Nanobody design against a xylose isomerase-like TIM barrel protein

The target is a xylose isomerase-like TIM barrel protein from Actinomycetes, possibly a single domain of it. The site combines a proline-containing loop, nearby strands and a helical face near the C-terminus.

Target sequence: MDRLVVALEGNPTTSILSAMRASAERLAGRRGWVIDPPRFLDQSDASGARWVGFGLQLYTALPPWGDEIDPGVDRAHLEEVKELAGEVCRLSEEHGVSFQVEFAGELVGMVERGRMDSGLEDTLIGEWERTLNHAKRRH

Starting nanobody: QVQLQESGGGLVQAGGSLRLSCAASGNTFIIDVMGWYRQAPGKEREFVAGIRYALKKYADSVKGRFTISRDNAKNTVYLQMNSLKPEDTAVYYCAAFDVDDGPEYWGQGTQVTVSS

This is the structural model for those sequences.
């Protein structure tokens, strides 16, 4: 298991912190989550700098943890990522904030002014959906 | 039937750079995950880097120095290796996985030798 991380840029206000906590509660109630619902996190990184964001646990099928994942689980994770991304876009628009999306310490993409960049929309979500469609054709 | 062909290995001095390529051919529609492993003499094969969509993962020993990337139109994965060290000397293997059926495909390997 690995965690997709959505980090708030800049210093948080009380307003965005309250909104993010409410978003985590709302997301948890909206569906069944494969592992856990997105968690609101407010912590210090190794350098002591404050980190505020969401964490979503995924089975990603990346080595060395193995290459096998049930297609139904993989589809469910794609929908979980889309739902979290949609809520993050809403927060970004309403509060005028940006988020960085990371996986295993690597930047995946950004949400700015209510919109996903091409790394999130096309490369992460779009390619994931295409891969699931091609897997069905193999059978 | 997927075939993997590595290229770009060679001899380089410490601190230098190399770019490995791995081209997939055949029934490439079944490939979801691609990655790099390496094996030094007398050691077990170890994970180096993997890629699926925009998601990338690296072994700790290469993080910050190596970059994996993928050209889906060409079914090719790359490993950009910077700041090479003698301990990076190994045979580098390309690997491909189908996440829902589980078959593995491996290339024949390409030698990377880093001299001091």
């Amino acid at each position: 298991m690995d965690r997709l991380v959505v980090a708030l840029e800049g210093n948080p206000t009380t307003s965005i912190l309250s909104a993010m906590r409410a978003s985590a509660e709302r997301l948890a109630g909206r569906r069944g989550w494969v592992i856990d619902p997105p968690r609101f996190l407010d912590q210090s990184d190794a350098s002591g700098a404050r980190w505020v964001g969401f964490g979503l646990q995924l089975y990603t099928a990346l080595p060395p943890w193995g290459d096998e994942i049930d297609p139904g689980v993989d589809r469910a994770h794609l929908e979980e990522v889309k739902e979290l991304a949609g809520e993050v876009c809403r927060l970004s628009e309403e509060h005028g904030v940006s988020f960085q999306v990371e996986f295993a310490g690597e930047l995946v993409g950004m949400v700015e002014r209510g919109r996903m960049d091409s790394g999130l929309e096309d490369t992460l979500i779009g390619e994931w959906e295409r891969t699931l469609n091609h897997a069905k054709r193999r059978h | 039937q997927v075939q993997l062909q590595e290229s770009g290995g060679g001899l380089v001095q410490a601190g230098g750079s190399l770019r490995l390529s791995c081209a997939a051919s055949g029934n490439t529609f079944i490939i979801d995950v691609m990655g790099w492993y390496r094996q030094a003499p007398g050691k077990e094969r170890e994970f180096v880097a993997g890629i699926r969509y925009a998601l990338k993962k690296y072994a700790d020993s290469v993080k910050g120095r190596f970059t994996i990337s993928r050209d889906n139109a060409k079914n090719t994965v790359y490993l950009q290796m910077n700041s090479l060290k003698p301990e990076d000397t190994a045979v580098y293997y390309c690997a491909a996985f189908d996440v829902d059926d589980g078959p593995e495909y491996w290339g024949q390997g390409t030698q990377v030798t880093v001299s001091s």

All structures and changes in binding described here are computed, not measured. Numbering is sequential along each chain and follows no antibody scheme.

At the start, the binder's CDR2 lays Y53, A54 and L55 against a largely hydrophobic patch around target L124, while its R52 and K57 form salt bridges with target D74 and D2. CDR1 meets the target's C-terminal helix, and CDR3 reaches both its tail and its loop around P63. Each trial makes three substitutions in the template, meaning the best binder so far, so no outcome can be pinned on one alone.

1. Introduce F29L, K57R and H97 in place of F97 (F97H), and you get an improvement in predicted binding. In CDR2, R57 keeps the salt bridge to target D2 and adds hydrogen bonds to the backbone of target L62 and P63, plausibly because its guanidinium can serve several partners. In CDR3, H97 lies against target W65, where phenylalanine met P63 and D67. The smaller L29 only grazes target H134. This becomes the template.

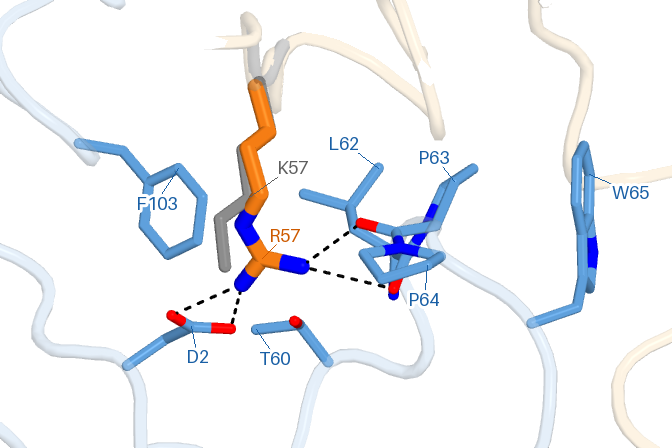
K57R near target D2, L62 and P63, with the old side chain gray, the new one orange and target residues blue. Each close-up shows one of several predicted models, with close polar atoms joined by dashes; some don't hold up in repeat predictions, and the text doesn't count them.

2. The K56H, R57T, H97G variant's predicted grip on the target is far looser, and the template stays. No reliable bound structure emerges. K56 hardly touches the target in the template, so likelier causes are that threonine cannot reach target D2 as R57 does and that glycine offers target W65 no side chain.

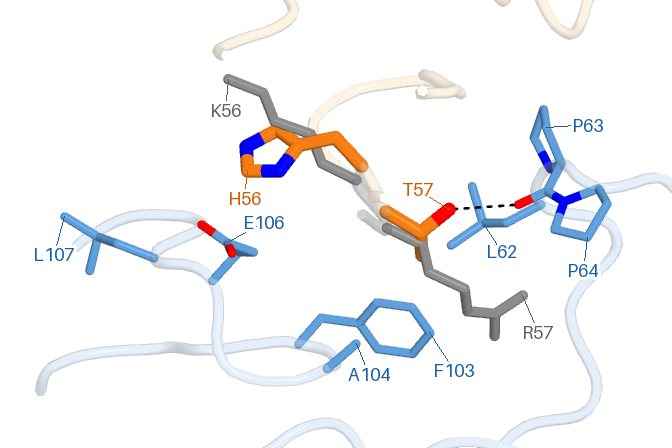
R57T and K56H near target L62, P63 and F103.

3. Consider D32S, H97Y and E104T. Relative to the template, predicted affinity is lowered, and the set is dropped. Y97 hydrogen-bonds to the backbone of target P63, but binder positions 97 and 104 both let go of target W65. S32 rests on target T131 as aspartate did. The binder also shifts, and its Y53 loses target T131, so lost packing may outweigh the new bond.

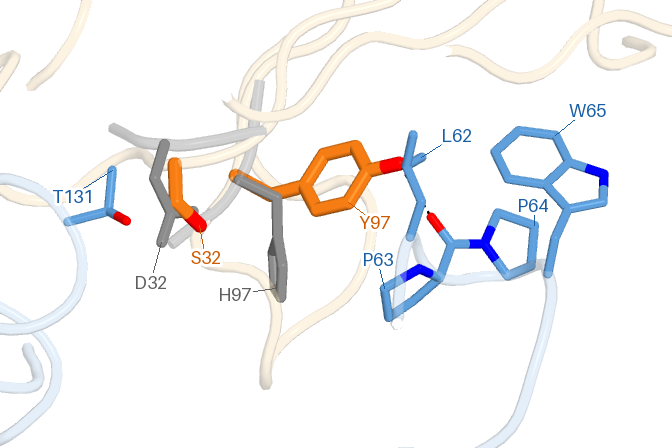
H97Y and D32S near target P63, W65 and T131, with the old binder laid onto the new pose.

4. For I30T, G50F and H97Y, predicted binding is much higher, giving a new template. In CDR1, T30 settles against target H134, where isoleucine had no lasting contact. In CDR2, F50 puts a ring against target P63, which glycine only brushed, and aromatic faces suit proline well. Y97 leaves target W65 and just grazes D67. Since H97Y also appears in trial 3, the new packing at 30 and 50 is the more plausible explanation.

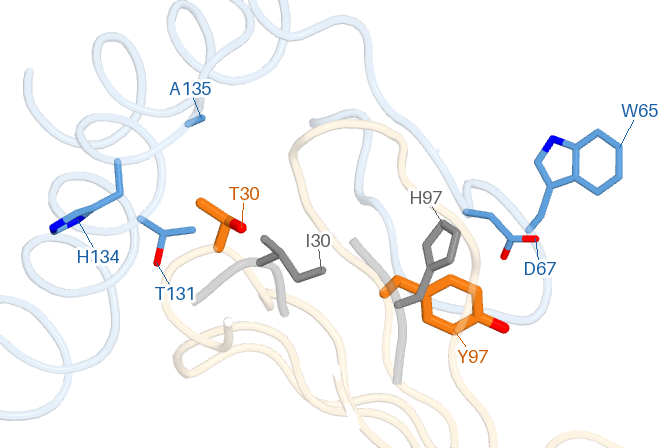
I30T and H97Y near target H134, W65 and D67.

5. The complex with the binder bearing D32H, V33L and F50I is predicted to be far looser, so none is kept. H32 removes a negative charge near target D74, and L33 meets target L62 where valine met A61. However, I50 loses target P63, and the binder's R57 loses its hydrogen bonds to that loop. Disturbing the loop contacts probably costs more than relieving the charge gains.

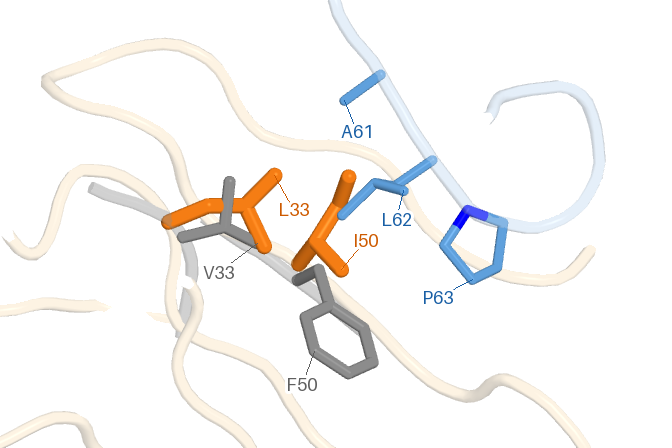
V33L and F50I near target A61, L62 and P63.

6. The Y53F, L55S, Y58H mutant is predicted to be strongly affinity-reducing and is discarded. It cannot be placed reliably on the target. In the template, Y53 lies across target L124, E127, W128 and T131, L55 covers target F103 and L124, and Y58 meets target E106. A small polar serine seems a poor match for that hydrophobic patch, though either tyrosine change may contribute.

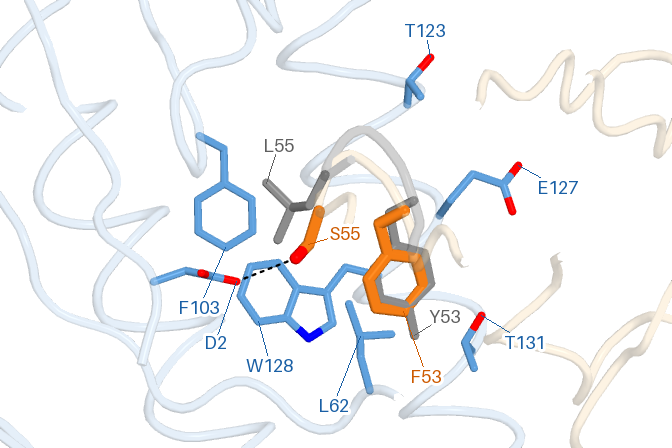
Y53F and L55S near target F103, E127 and W128.

7. Introduce T30I, F50H and R57K and you get a steep decline in predicted binding, leaving the template unchanged. I30 loses target H134, and the more polar H50 meets target L62 instead of P63 as the binder shifts. K57 keeps the salt bridge to target D2 but lacks arginine's backbone hydrogen bonds. This appears to undo much of what trials 1 and 4 add.

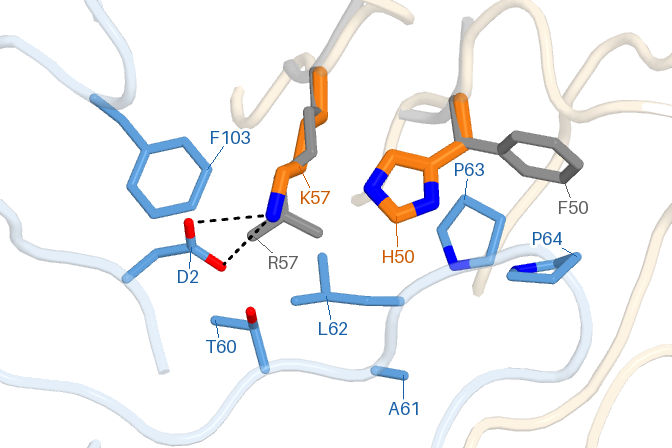
R57K and F50H near target D2, L62 and P63.

8. The V33T, R57K, P103K variant's predicted grip is tighter, and it becomes the template. K57 again keeps target D2 and gives up the backbone bonds, now resting against target A104. T33 meets target W65 instead of A61, while K103 makes no lasting contact. The binder resettles, with F50 moving from target P63 to A61 and W65. Framework Y37 now lies against target P64 and W65 and hydrogen-bonds to the P64 backbone. This new hold on the loop may be why lysine suffices here.

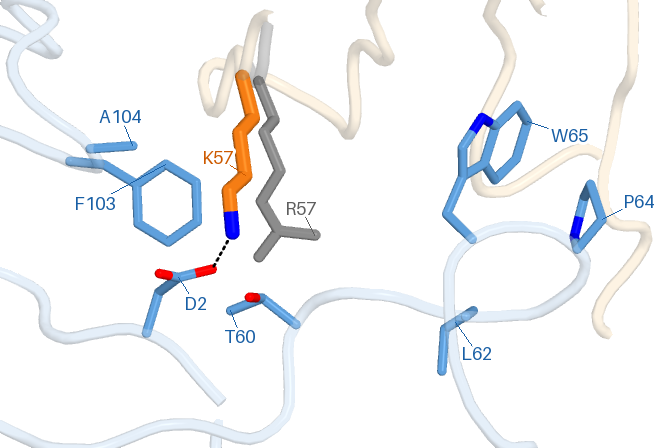
R57K near target D2, L62 and A104.

9. Consider Y53M, K56H and E104D. Predicted affinity is sharply lowered, and the template stands. M53 keeps target E127 and W128 but loses L124 and T131, suggesting that a flexible chain cannot cover the helix as a broad ring does. H56 sits closer to target E106, and D104 trades target P63 for packing and a backbone hydrogen bond at W65, apparently without making up the loss.

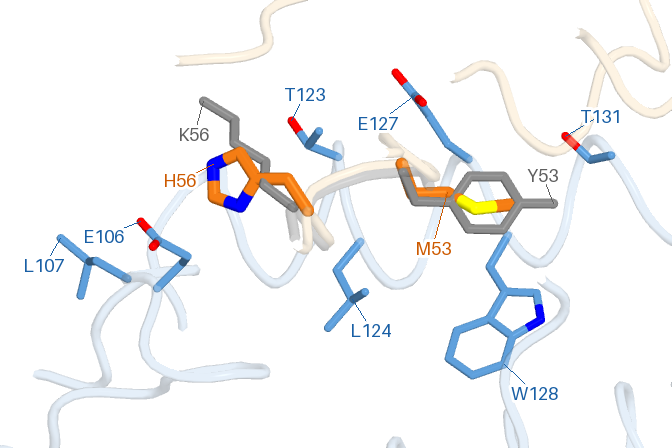
Y53M and K56H near target E106, L124, W128 and T131.

10. For T30I, R52I and A54T, predicted binding is much lower, with no dependable bound structure, and the set is rejected. Isoleucine cannot replace the salt bridge from R52 to target D74. A branched threonine may also crowd target T123 and L124, where A54 fits, and T30's contacts with target H134 and A135 are put at risk.

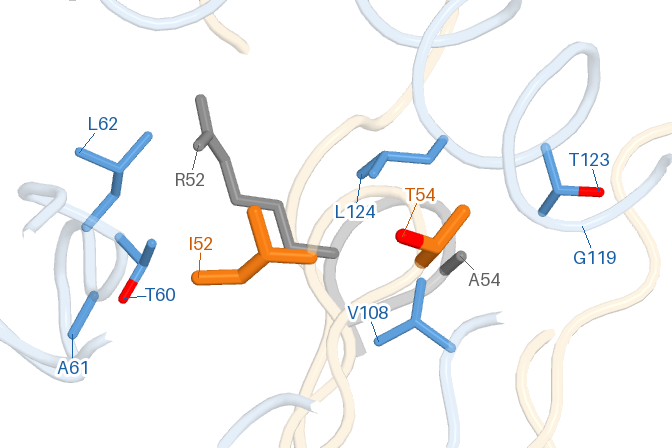
R52I and A54T near target T60, T123 and L124, with the variant laid onto the template's pose.

11. With D32N, F50S and R52K, the complex is expected to be far looser, so the template is retained. N32 turns the like-charge pairing with target D74 into a hydrogen bond, and K52 keeps the salt bridge there, though it loses target W128. Meanwhile, S50 gives up target A61 and W65, and the binder's Y37 comes off target P64. Better charge matching seemingly cannot replace this packing.

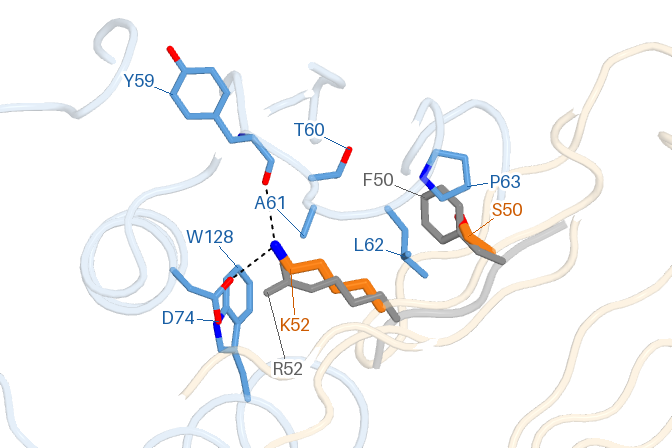
R52K and F50S near target A61, D74 and W128.

12. The prediction classes the A54R, K57P, Y97M mutant as strongly affinity-reducing, and it is set aside. With no trustworthy complex, the reasons are inferred. Arginine is probably too bulky beside target T123 and L124, and proline removes the salt bridge to target D2 while constraining CDR2. Methionine cannot reproduce the hydrogen bonds that Y97 now makes to target E68 and R137.

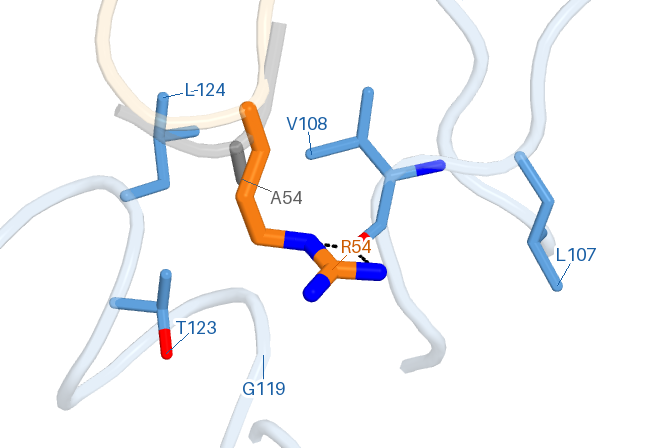
A54R near target V108, T123 and L124.

13. Introduce L29I, T30E and Y97M and you get a large decline in predicted binding, so nothing carries forward. In CDR1, I29 still meets target H134, and E30 still meets target H134 and A135. The clearer change is that M97 leaves target L62 and P63 for W65 and loses the hydrogen bonds to target E68 and R137, which may account for the decline.

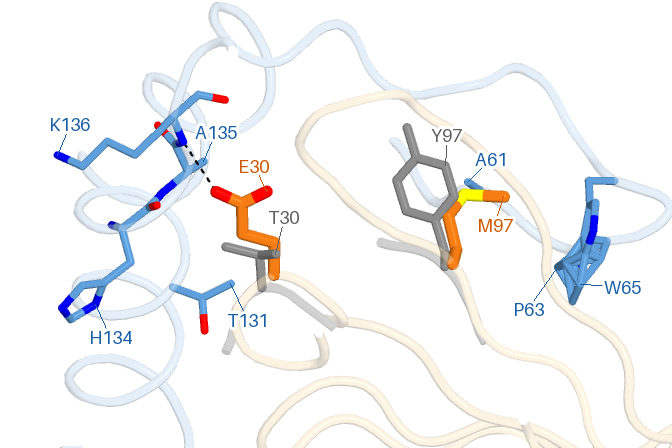
T30E and Y97M near target P63, W65, H134 and A135.

14. The L29D, F50G, Y97F variant's predicted grip is looser, and it is not adopted. F97 touches target P63 and E68 but has no hydroxyl for hydrogen bonding, and G50 only skims target W65. D29 keeps target H134 and bonds through its own backbone to target R130. The contacts do not clearly explain why the loss is milder than in trial 11.

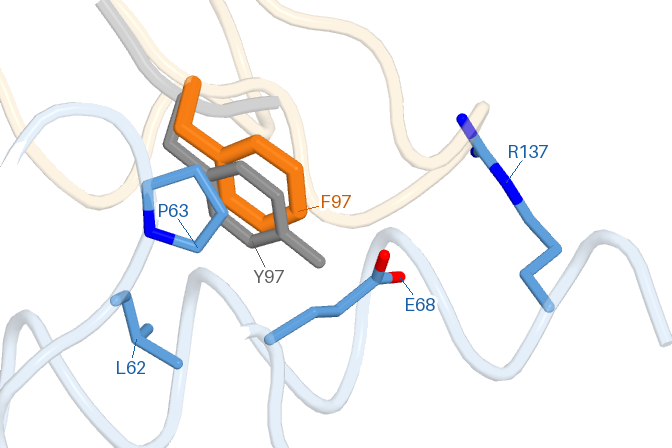
Y97F near target L62, P63, E68 and R137.

15. Consider D32S, Y97F and D100Y. Predicted affinity is greatly lowered, and the template holds. F97 again lacks tyrosine's hydrogen bonds. Y100 keeps target A135 but loses aspartate's bonds to the backbone of target K136 and R137. CDR3 thus seems to lose its polar hold on the target's tail, which removing the binder's charge near target D74 does not offset.

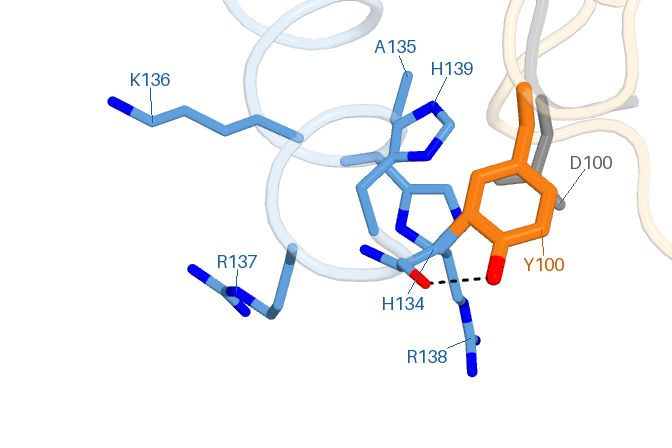
D100Y near target A135, K136 and R137.

16. For T30I, T33V and Y97F, predicted binding is far lower, and the set is dropped. Neither I30 nor V33 keeps a stable contact, whereas the threonines met target H134, A135 and W65. F97 retains only target P63, and the binder's F50 loses target A61 and W65. Each substitution removes a hydroxyl, suggesting that hydrophobicity alone does not seat these loops.

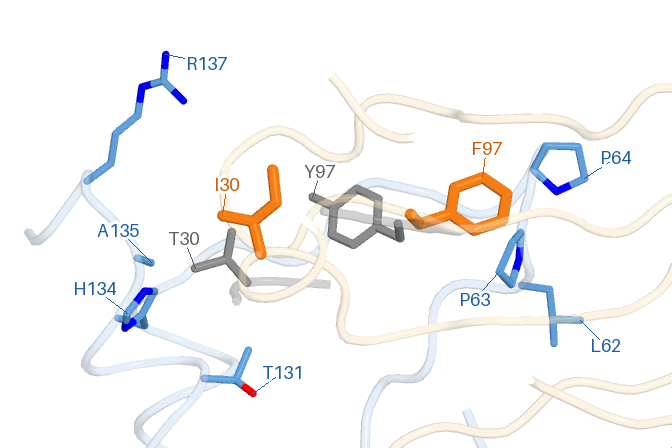
Y97F and T30I near target P63, H134 and R137.

17. The complex with the binder bearing L29Y, K56I and E104M is predicted to be looser, and the template stays. Y29 trades packing on target H134 for a backbone hydrogen bond to target R130, and I56 rests against target E106. M104 keeps target P63 but loses P64, and the binder's Y37 loses its hydrogen bond there. A weaker hold on that loop is a plausible cause.

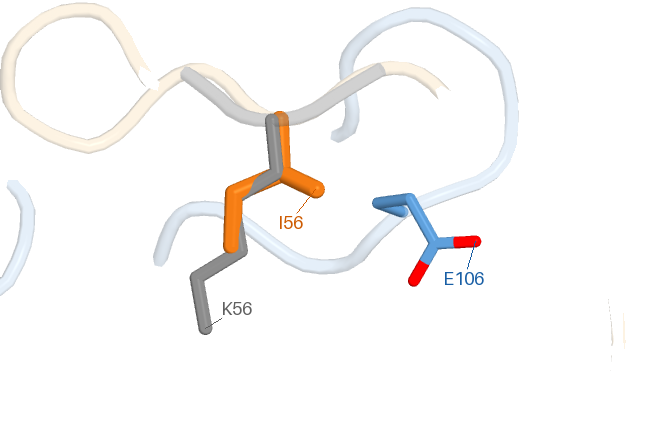
K56I beside target E106.

The best design overall comes from trial 8 and is predicted to bind far better than the start. It carries F29L, I30T, V33T, G50F, F97Y and P103K, with position 57 back at lysine.

Final nanobody: QVQLQESGGGLVQAGGSLRLSCAASGNTLTIDTMGWYRQAPGKEREFVAFIRYALKKYADSVKGRFTISRDNAKNTVYLQMNSLKPEDTAVYYCAAYDVDDGKEYWGQGTQVTVSS

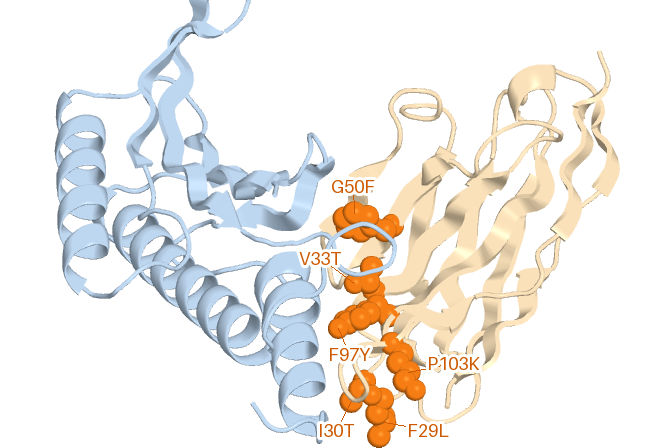
The final complex, with the target pale blue, the binder pale orange and side chains that differ from the start as orange spheres.

So what does this target want? Bearing in mind that no substitution is tested alone, the predictions favor a CDR2 with a broad aromatic at 53, a small residue at 54 and a hydrophobic one at 55 around target L124. Flanking these, they favor arginine at 52 for target D74 and lysine or arginine at 57 for target D2.

Against the target loop from A61 to W65, the favored binder residues are the aromatics F50, Y37 and Y97, supported by T33 and E104. Toward the target's C-terminus, they are T30 on the helix, Y97 with its hydroxyl and D100 as a hydrogen-bond acceptor for the backbone.

The predictions disfavor sets that remove the rings at binder positions 50, 53 or 97, enlarge 54, strip the positive charge from 52 or 57, or make 30 and 33 purely hydrophobic. Even the binder's D32, awkward as it looks beside target D74, offers no easy gain, since every set that replaces it is predicted to bind worse.